# Design review: a minibinder against a nuclear transport factor 2 family protein

Target, a nuclear transport factor 2 family protein from an Acidimicrobiia bacterium: MNLDLATVTTSPANDSGASLNADDRAAIADLLYAYAWHLDRNEPEEVGEVFSEDASLDYGPEYPTIVGRREIVEAVARGQREIFSGCSHHISNVRISPAGDEEAAVTSYVYSWTQYRSGAPDGDMWGQYHCRVRRTDEGWRIAEMVLRVAGMKNFHRGSMHPIGRRP

Starting minibinder, 76 residues: SRSPEEEAEDAAIKARVKAPFDRLIALRQSGGASEEEIQAAKDEAEALIRELAELNGLPFERTRRRVALELGPPPV

Co-folded model of the target and the binder:
Amino acid sequence: MNLDLATVTTSPANDSGASLNADDRAAIADLLYAYAWHLDRNEPEEVGEVFSEDASLDYGPEYPTIVGRREIVEAVARGQREIFSGCSHHISNVRISPAGDEEAAVTSYVYSWTQYRSGAPDGDMWGQYHCRVRRTDEGWRIAEMVLRVAGMKNFHRGSMHPIGRRP
Amino acid sequence: SRSPEEEAEDAAIKARVKAPFDRLIALRQSGGASEEEIQAAKDEAEALIRELAELNGLPFERTRRRVALELGPPPV
């Protein structure tokens, strides 16, 4: 019986020809944790740091895909300044599928609670981040992030990309 | 560059476009908005975006993208 559980790693289901070491997997997962942490603290510049310089952020068809770290930072900052008085993002179920040594596909679940400056009822959103991450000179960064939604209550956005739940 | 009068007209139209976007946000948060109410807000925003595109001599879709990023429902 192997009693050293701290060194056990789990490869993604499709990783028969490539792998990432444990430090890479931890750094990749931390991109999503840092994203949530800085969003919830209203730190848009630090939110931008998890993205590559040319990254894209797709929050659904009612908002154009945001391209570029600076543009992502400005969009986040506008929301925090004008619409949101609070939020809490909870990341879980992170799965990492390596694509060679320099990229990986990453999915996670997210639950978000959002408080609105308008005094509207608090919003809830249950969804998934679908990301492509890439190794850069500065470390691992998110190159693409797509939000897919399972459900919403009192949320300020409609018409979202669905998670693809079978009927 | 654009004249002060053109810059003022651009700003005035942008200010008018904000209202339908704010209404769209409020309608979604209400939980009971009809499809007709949602579409009416979208149609109003679209008409103002066309007016703005004409003022600037730019394609509608490019103007729509810019306005949505500046005034639309932001990501959280």
């Amino acid at each position: 019986m192997n009693l050293d559980l701290a060194t056990v790693t789990t490869s993604p289901a499709n990783d028969s020809g490539a792998s990432l070491n444990a430090d890479d997997r931890a750094a990749i997962a931390d991109l999503l944790y840092a994203y949530a942490w800085h969003l919830d603290r209203n730190e848009p510049e630090e939110v931008g740091e998890v993205f590559s310089e040319d990254a894209s952020l797709d929050y659904g068809p009612e908002y154009p895909t945001i391209v570029g770290r600076r543009e992502i930072v400005e969009a986040v900052a506008r929301g925090q300044r004008e619409i949101f008085s609070g939020c809490s993002h909870h990341i879980s179920n992170v799965r990492i599928s390596p694509a060679g040594d320099e990229e990986a596909a990453v999915t996670s679940y997210v639950y978000s609670w959002t408080q609105y400056r308008s005094g509207a009822p608090d919003g809830d959103m249950w969804g998934q981040y679908h990301c492509r991450v890439r190794r850069t000179d500065e470390g691992w960064r998110i190159a693409e992030m797509v939000l897919r939604v399972a459900g919403m209550k009192n949320f300020h956005r409609g018409s979202m990309h669905p998670i693809g739940r079978r009927p | 560059s654009r004249s002060p009068e053109e810059e003022a007209e651009d700003a005035a139209i942008k200010a008018r476009v904000k209202a339908p976007f704010d209404r769209l946000i409020a309608l979604r948060q209400s939980g009971g908005a009809s499809e007709e109410e949602i579409q009416a807000a979208k149609d109003e925003a679209e008409a103002l975006i066309r007016e703005l595109a004409e003022l600037n001599g730019l394609p509608f879709e490019r103007t729509r993208r810019r306005v949505a990023l500046e005034l639309g429902p932001p990501p959280v």

The site on the target comprised a loop carrying Glu62, Pro64 and Ile66, a helix carrying Ala75 and Arg78, a second loop around His156, and a largely nonpolar patch including Tyr59, Phe84, Cys87 and Phe155. The starting binder laid its first helix against the His156 loop and its third against Pro64 and Ile66, while its proline-rich C-terminal tail reached the nonpolar patch.

All structures and outcomes here were computed, and none reflects a measured affinity. Each candidate was built from, and compared with, the best design so far, called the reference.

## 1. R28I

R28I, in the binder's first helix, underperformed the starting design in silico by a wide margin. Arg28 had formed a salt bridge with target Glu62 and lain along target His156, Arg157 and Gly158. With isoleucine, the binder could not be placed reliably. A short, branched hydrocarbon probably lacked both the reach and the polar group needed to link the two target loops. Arg28 stayed.

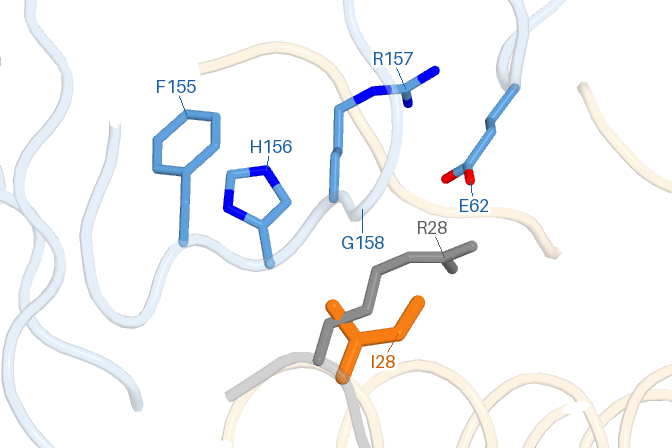
R28I near target Glu62, His156, Arg157 and Gly158, with the old side chain in gray, the new one in orange and target residues in blue. Throughout, dashed lines are the polar contacts of just the one model drawn; the discussion ignores those that don't recur across predictions.

## 2. P74L

The tail edit P74L was predicted to diminish binding and was dropped. Binder Pro74 had nestled against target Gly79, Ile83 and Phe84, with its backbone hydrogen-bonded to target His156. The leucine variant yielded no dependable bound structure. Since leucine is also nonpolar, the loss suggested a need for proline's compact ring or its restraint on the backbone.

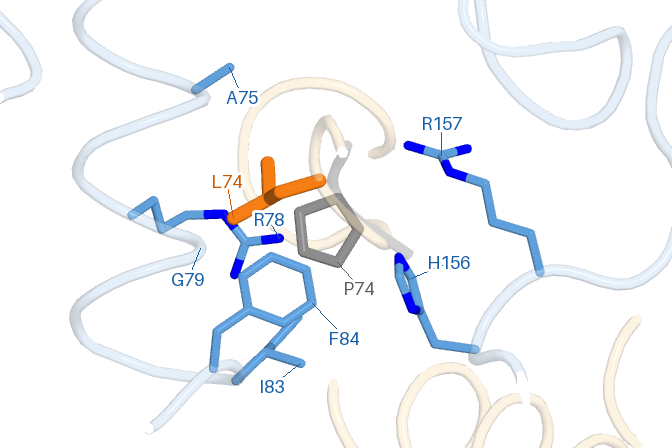
P74L with target Gly79, Ile83, Phe84 and His156.

## 3. R28E and P74I

Pairing R28E in the first helix with P74I in the tail sharply diminished predicted binding, and neither edit was kept. The complex was too uncertain for new contacts to be read. Glutamate may have been repelled by target Glu62, the former partner of Arg28, while isoleucine removed the proline ring from beside target Phe84. The two effects could not be separated.

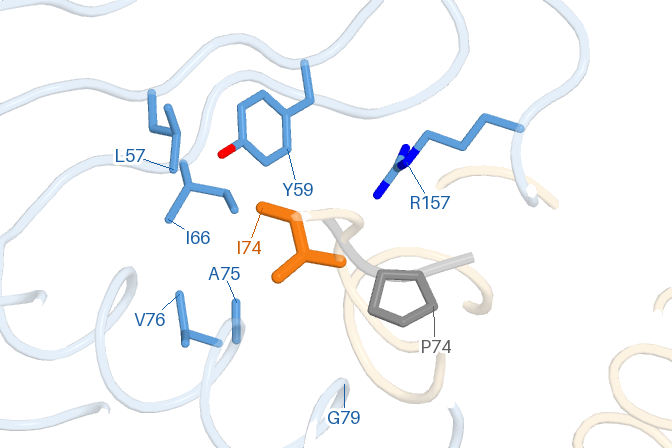
P74I among target Leu57, Tyr59, Ile66, Ala75 and Gly79.

## 4. R28Y and L69I

This candidate combined R28Y in the first helix with L69I in the third, and it greatly outperformed the reference in silico. Binder Tyr28 replaced the salt bridge to target Glu62 with a hydrogen bond and still rested against target His156, Arg157 and Gly158. Tyrosine plausibly supplied what isoleucine could not: a broad face for the loop and a polar tip for the carboxylate.

Binder Ile69 retained leucine's contact with target Ile66, and added contact with target Pro64 and a backbone hydrogen bond to target Arg78. Either edit, or both, could have produced the gain. Both were carried forward in the new reference.

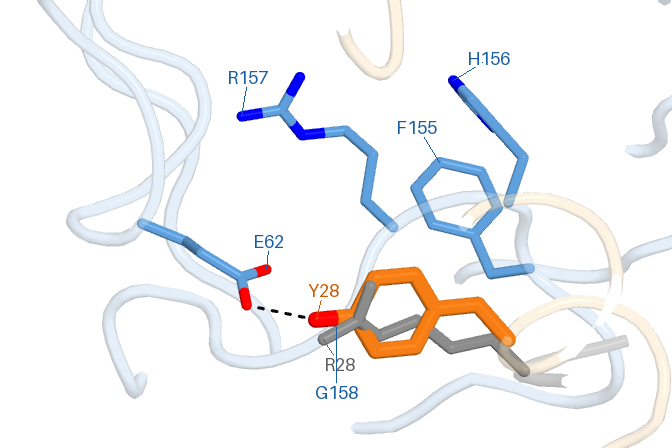
R28Y beside target Glu62, His156, Arg157 and Gly158.

## 5. G31I and E70L

With G31I in the loop after the first helix and E70L in the third helix, predicted binding was essentially unchanged. Binder Gly31 had only grazed target Asn154, and Ile31 found no lasting partner. Position 70 bonded to target Arg78 through its backbone with either side chain.

Elsewhere, binder Arg66 gained a salt bridge to target Glu74, binder Arg64 met target Pro64, and binder Ile69 shifted from that proline to target Glu74. However, binder Gln29 left target Ala120, and binder Arg65 lost its hydrogen bond to the backbone of target Thr65. Gains and losses may have cancelled, and the reference stood.

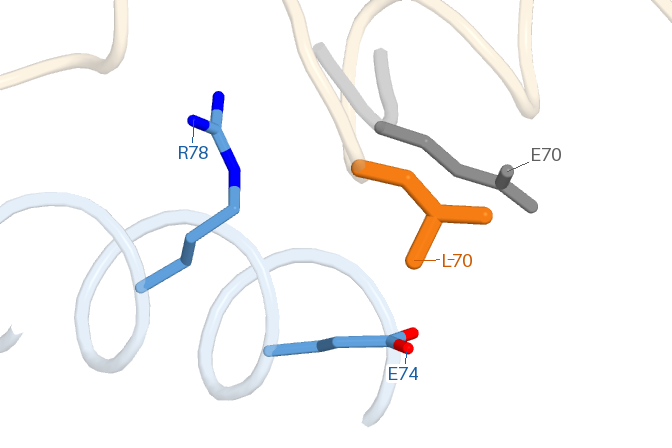
E70L next to target Glu74 and Arg78.

## 6. P74S

P74S in the tail underperformed severely in silico and was discarded. Where proline had fitted against target Gly79, Ile83 and Phe84, serine left the binding mode unresolved. Small, polar and more flexible, it probably sacrificed both nonpolar contact and tail rigidity, which would fit a larger penalty than leucine's.

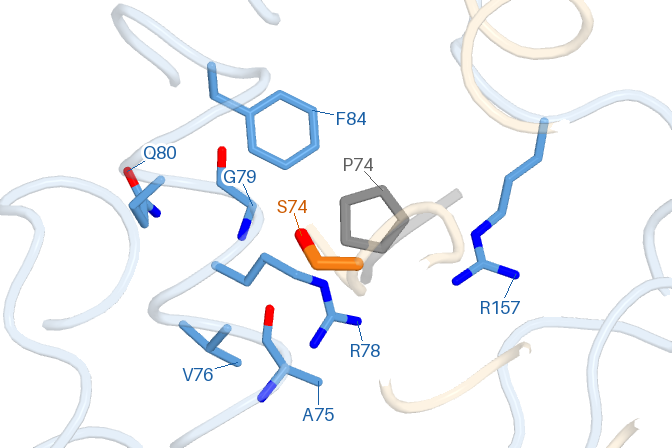
P74S near target Arg78, Gly79, Phe84 and Arg157.

## 7. E70Q

E70Q, in the third helix, was predicted to boost binding, and this candidate became the reference. Gln70 preserved the backbone hydrogen bond to target Arg78. Binder Arg66 gained a salt bridge with target Glu74, and binder Ile69 traded target Pro64 for target Glu74 and Ala75.

Removing a negative charge may have eased the approach to the acidic face of the target helix. Yet leucine had also removed that charge and allowed the same bridge, with no net benefit alongside G31I. Glutamine's polarity may have suited the position better, although the comparison was not clean.

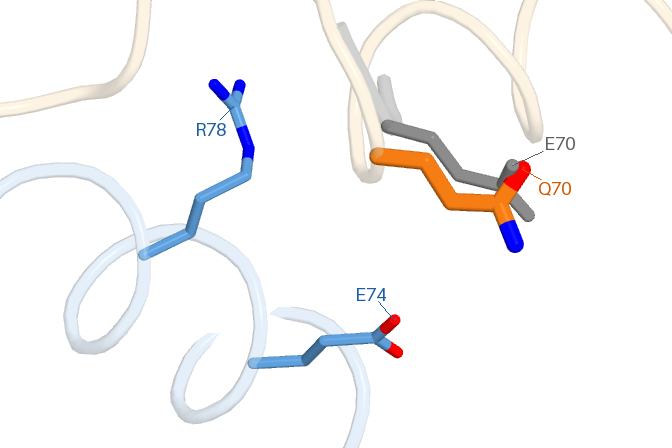
E70Q next to target Glu74 and Arg78.

## 8. A41V and L71Q

Together, A41V in the second helix and L71Q in the third underperformed the reference in silico. Binder position 41 had no stable target contact, and position 71 only brushed target Arg78, before and after the edits.

The differences lay elsewhere. Binder Arg66 lost its bridge to target Glu74, and binder Ile69 moved from target Glu71 and Glu74 to Pro64. A new backbone hydrogen bond between binder Gln29 and target Phe155 apparently did not compensate. Both edits were set aside.

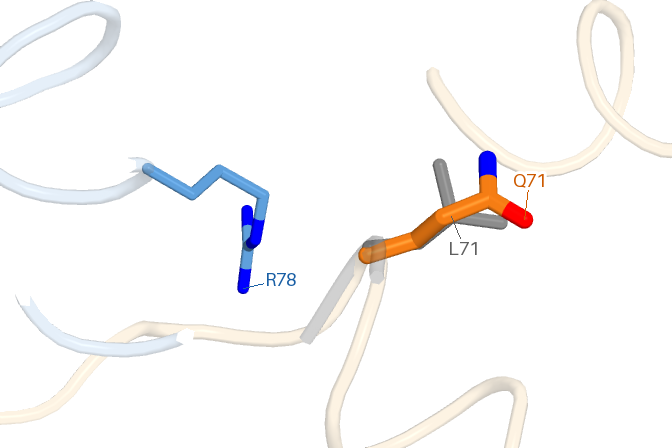
L71Q with target Arg78.

## 9. E6D and I69L

A large drop in predicted binding followed E6D in the first helix and the reversion I69L in the third, so neither was retained. Binder residue 6 made no consistent target contact in either form. Ile69 had touched target Ile66, Glu71, Glu74 and Ala75, but of these Leu69 held only Ile66. It kept the backbone bond to target Arg78 and engaged target Tyr63 through packing and a backbone hydrogen bond.

The binder's Arg66 salt bridge also disappeared, as did contact between binder Pro75 and target Leu57. Isoleucine's branch near the backbone may have fitted the target helix better, though a cost from E6D could not be excluded.

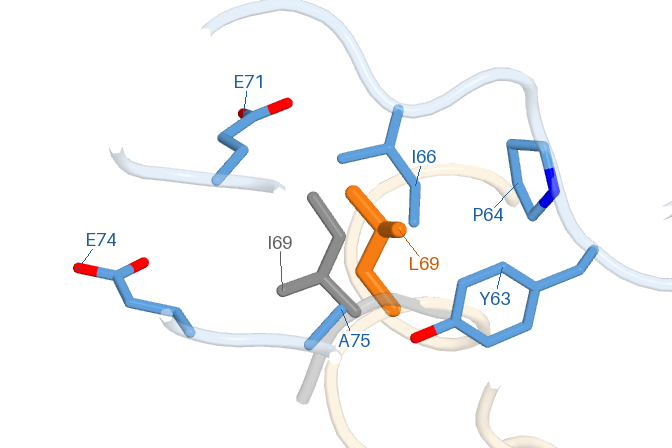
I69L among target Tyr63, Ile66, Glu71, Glu74 and Ala75.

## 10. G32K

G32K, in the loop between the first two helices, roughly matched the reference in silico and was not adopted. Neither glycine nor lysine engaged the target steadily. Binder Val76 lost its backbone hydrogen bond to target His89 at no evident cost, suggesting that this bond was dispensable here.

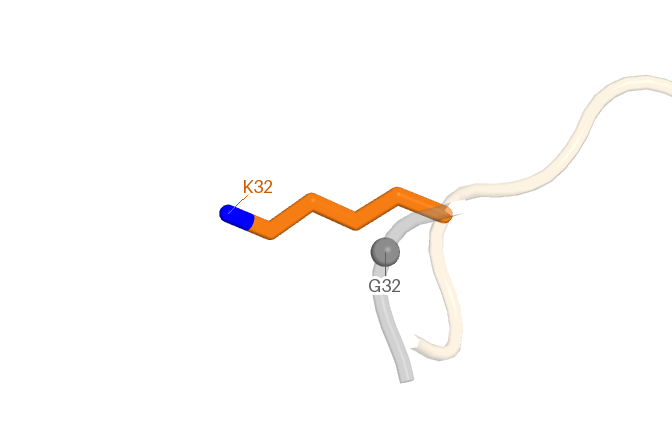
G32K, with no target residue near enough to be drawn.

## 11. L71Q

On its own, L71Q in the third helix was predicted to diminish binding, so Leu71 stayed. Both side chains made only glancing contact with target Arg78. As in candidate 8, binder Arg66 parted from target Glu74, and binder Ile69 from target Glu71 and Glu74, showing that these losses did not require A41V. Leucine may have helped position the end of the helix through nonpolar packing within the binder.

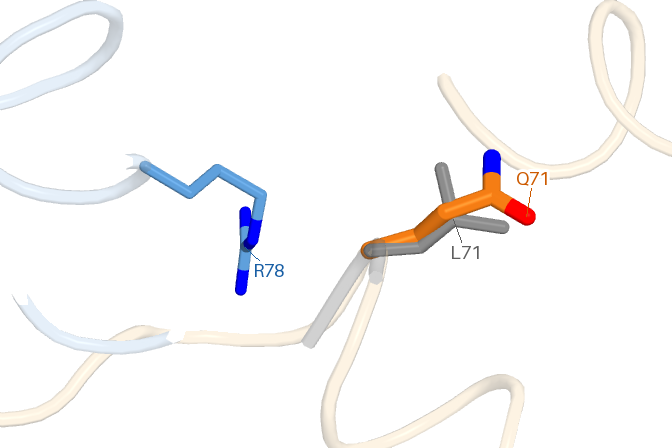
L71Q beside target Arg78.

## 12. I69L and L71Q

The third-helix pair I69L and L71Q underperformed in silico and was not carried forward. Binder Leu69 kept target Glu71, Ala75 and the backbone bond to Arg78, but lost target Ile66 and Glu74. Binder Gln71 remained at the fringe of target Arg78, and the binder's Arg66 salt bridge was again absent.

L71Q alone had produced a comparable setback, so leucine's share was unclear. The milder result also cautioned against attributing all of candidate 9's decline to I69L.

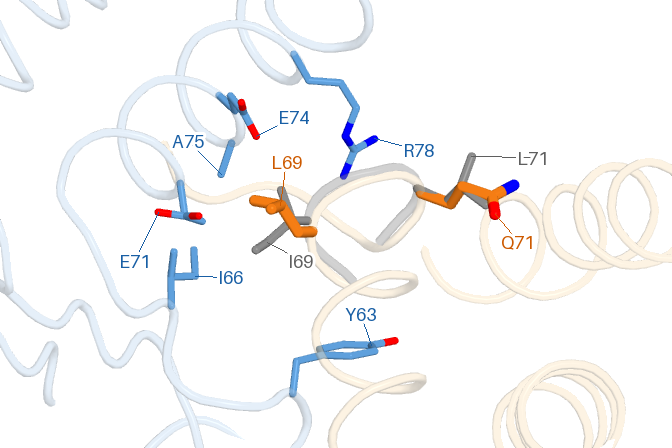
I69L and L71Q with target Ile66, Glu71, Glu74, Ala75 and Arg78.

## 13. P74A and V76A

Two tail edits, P74A and V76A, were predicted to diminish binding greatly and were rejected. Binder Ala74 kept its backbone bond to target His156 but no longer reached target Gly79, Ile83 or Phe84. Binder Ala76 kept its backbone bonds to target Tyr59 and His89 and still touched Phe84, but lost target Cys87, Phe155 and His156.

Binder Arg66 and Ile69 also released target Glu74, and Ile69 left target Glu71. Because the backbone bonds survived at both edited positions, the result pointed to the importance of nonpolar side-chain packing, without isolating either edit.

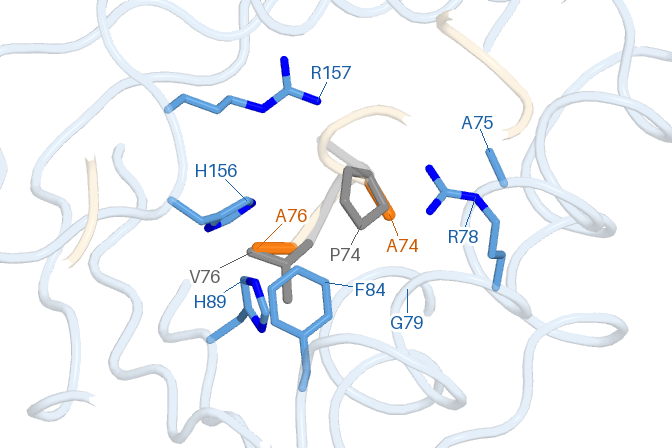
P74A and V76A near target Gly79, Phe84, His89 and His156.

## 14. I69F and V76T

I69F in the third helix, with V76T at the C-terminus, underperformed markedly in silico, leaving the reference in place. Binder Phe69 touched only target Ile66, giving up the target helix and the bond to Arg78, and the binder's Arg66 bridge was lost too. Binder Thr76 stayed against target Phe84 and Phe155 but lost Cys87 and His156. Its backbone still bonded to target Tyr59, with target Tyr35 and Tyr129 replacing His89.

The phenyl ring may have been too bulky, and threonine, though shaped like valine, brought a hydroxyl into mostly nonpolar surroundings. Either could have driven the decline.

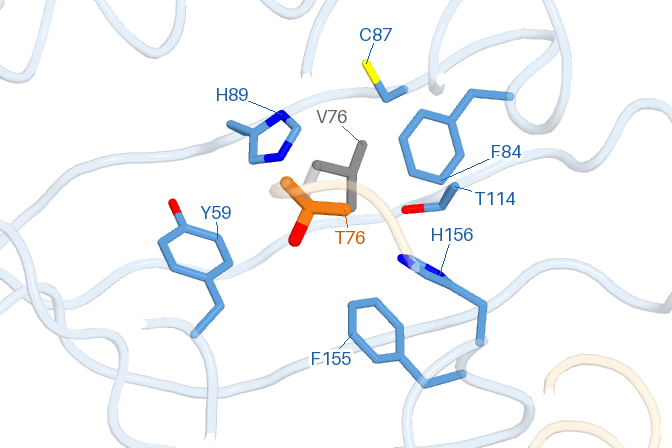
V76T among target Tyr59, Phe84, Cys87, His89 and Phe155.

## 15. R62E

The charge reversal R62E, in the third helix, diminished predicted binding and was not kept. Neither residue had a persistent target partner, so direct contacts did not explain the result. Binder Arg66 lost target Glu74, and binder Ile69 slid from target Glu74 and Ala75 to Pro64, although binder Pro74 gained a backbone bond to target Arg157. Added negative charge may have been unfavorable near this acidic part of the target.

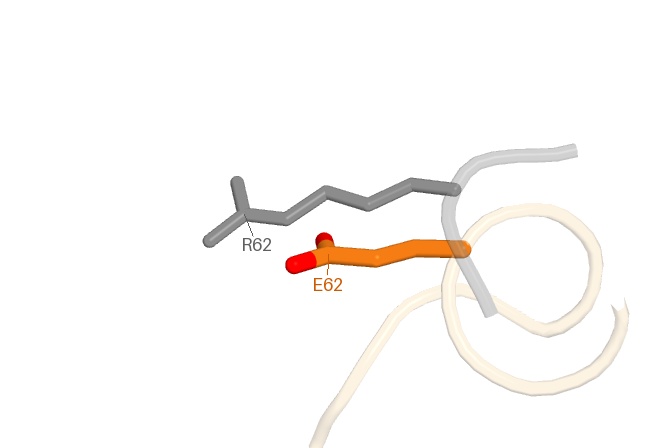
R62E, with no target residue within drawing distance.

## The final design

The best design was candidate 7, which carried R28Y, L69I and E70Q. It far outperformed the starting design in silico, and its interface was predicted with confidence.

Final sequence: SRSPEEEAEDAAIKARVKAPFDRLIALYQSGGASEEEIQAAKDEAEALIRELAELNGLPFERTRRRVAIQLGPPPV

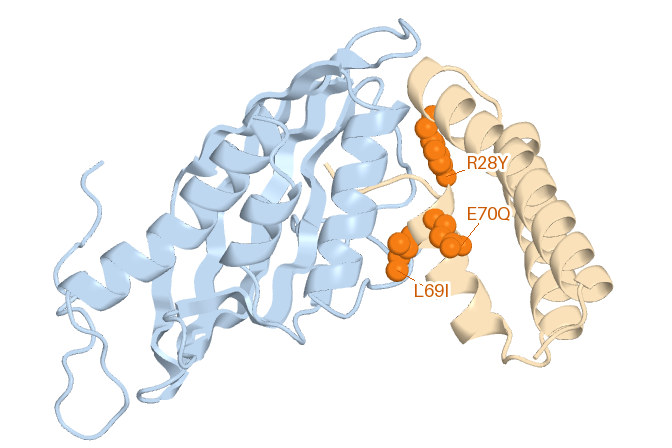
The whole final complex, with the target in pale blue, the binder in pale orange and the side chains changed by R28Y, L69I and E70Q as orange spheres.

## What this target wants from a binder

At binder position 28, the predictions favored a large side chain with a hydrogen-bond donor, able to lie along target His156 to Gly158 and reach Glu62. Tyrosine did this in the best design, although its benefit was seen only together with Ile69. Isoleucine at 28 was strongly disfavored, as was glutamate in a paired edit.

In the binder's third helix, they favored Ile69 against target Ile66, Glu71, Glu74 and Ala75, followed by neutral, polar Gln70 and nonpolar Leu71. The salt bridge from binder Arg66 to target Glu74 accompanied the best arrangement but did not guarantee a gain. Glutamine at 71 and glutamate at 62 were disfavored despite little or no target contact. Leucine and phenylalanine at 69 also looked less suitable, on the evidence of paired edits.

In the binder's tail, the predictions favored compact, nonpolar side chains around target Phe84: proline at 74 and, less directly tested, valine at 76. They argued against replacing that proline, and against shrinking the valine or making it polar, even where backbone hydrogen bonds remained.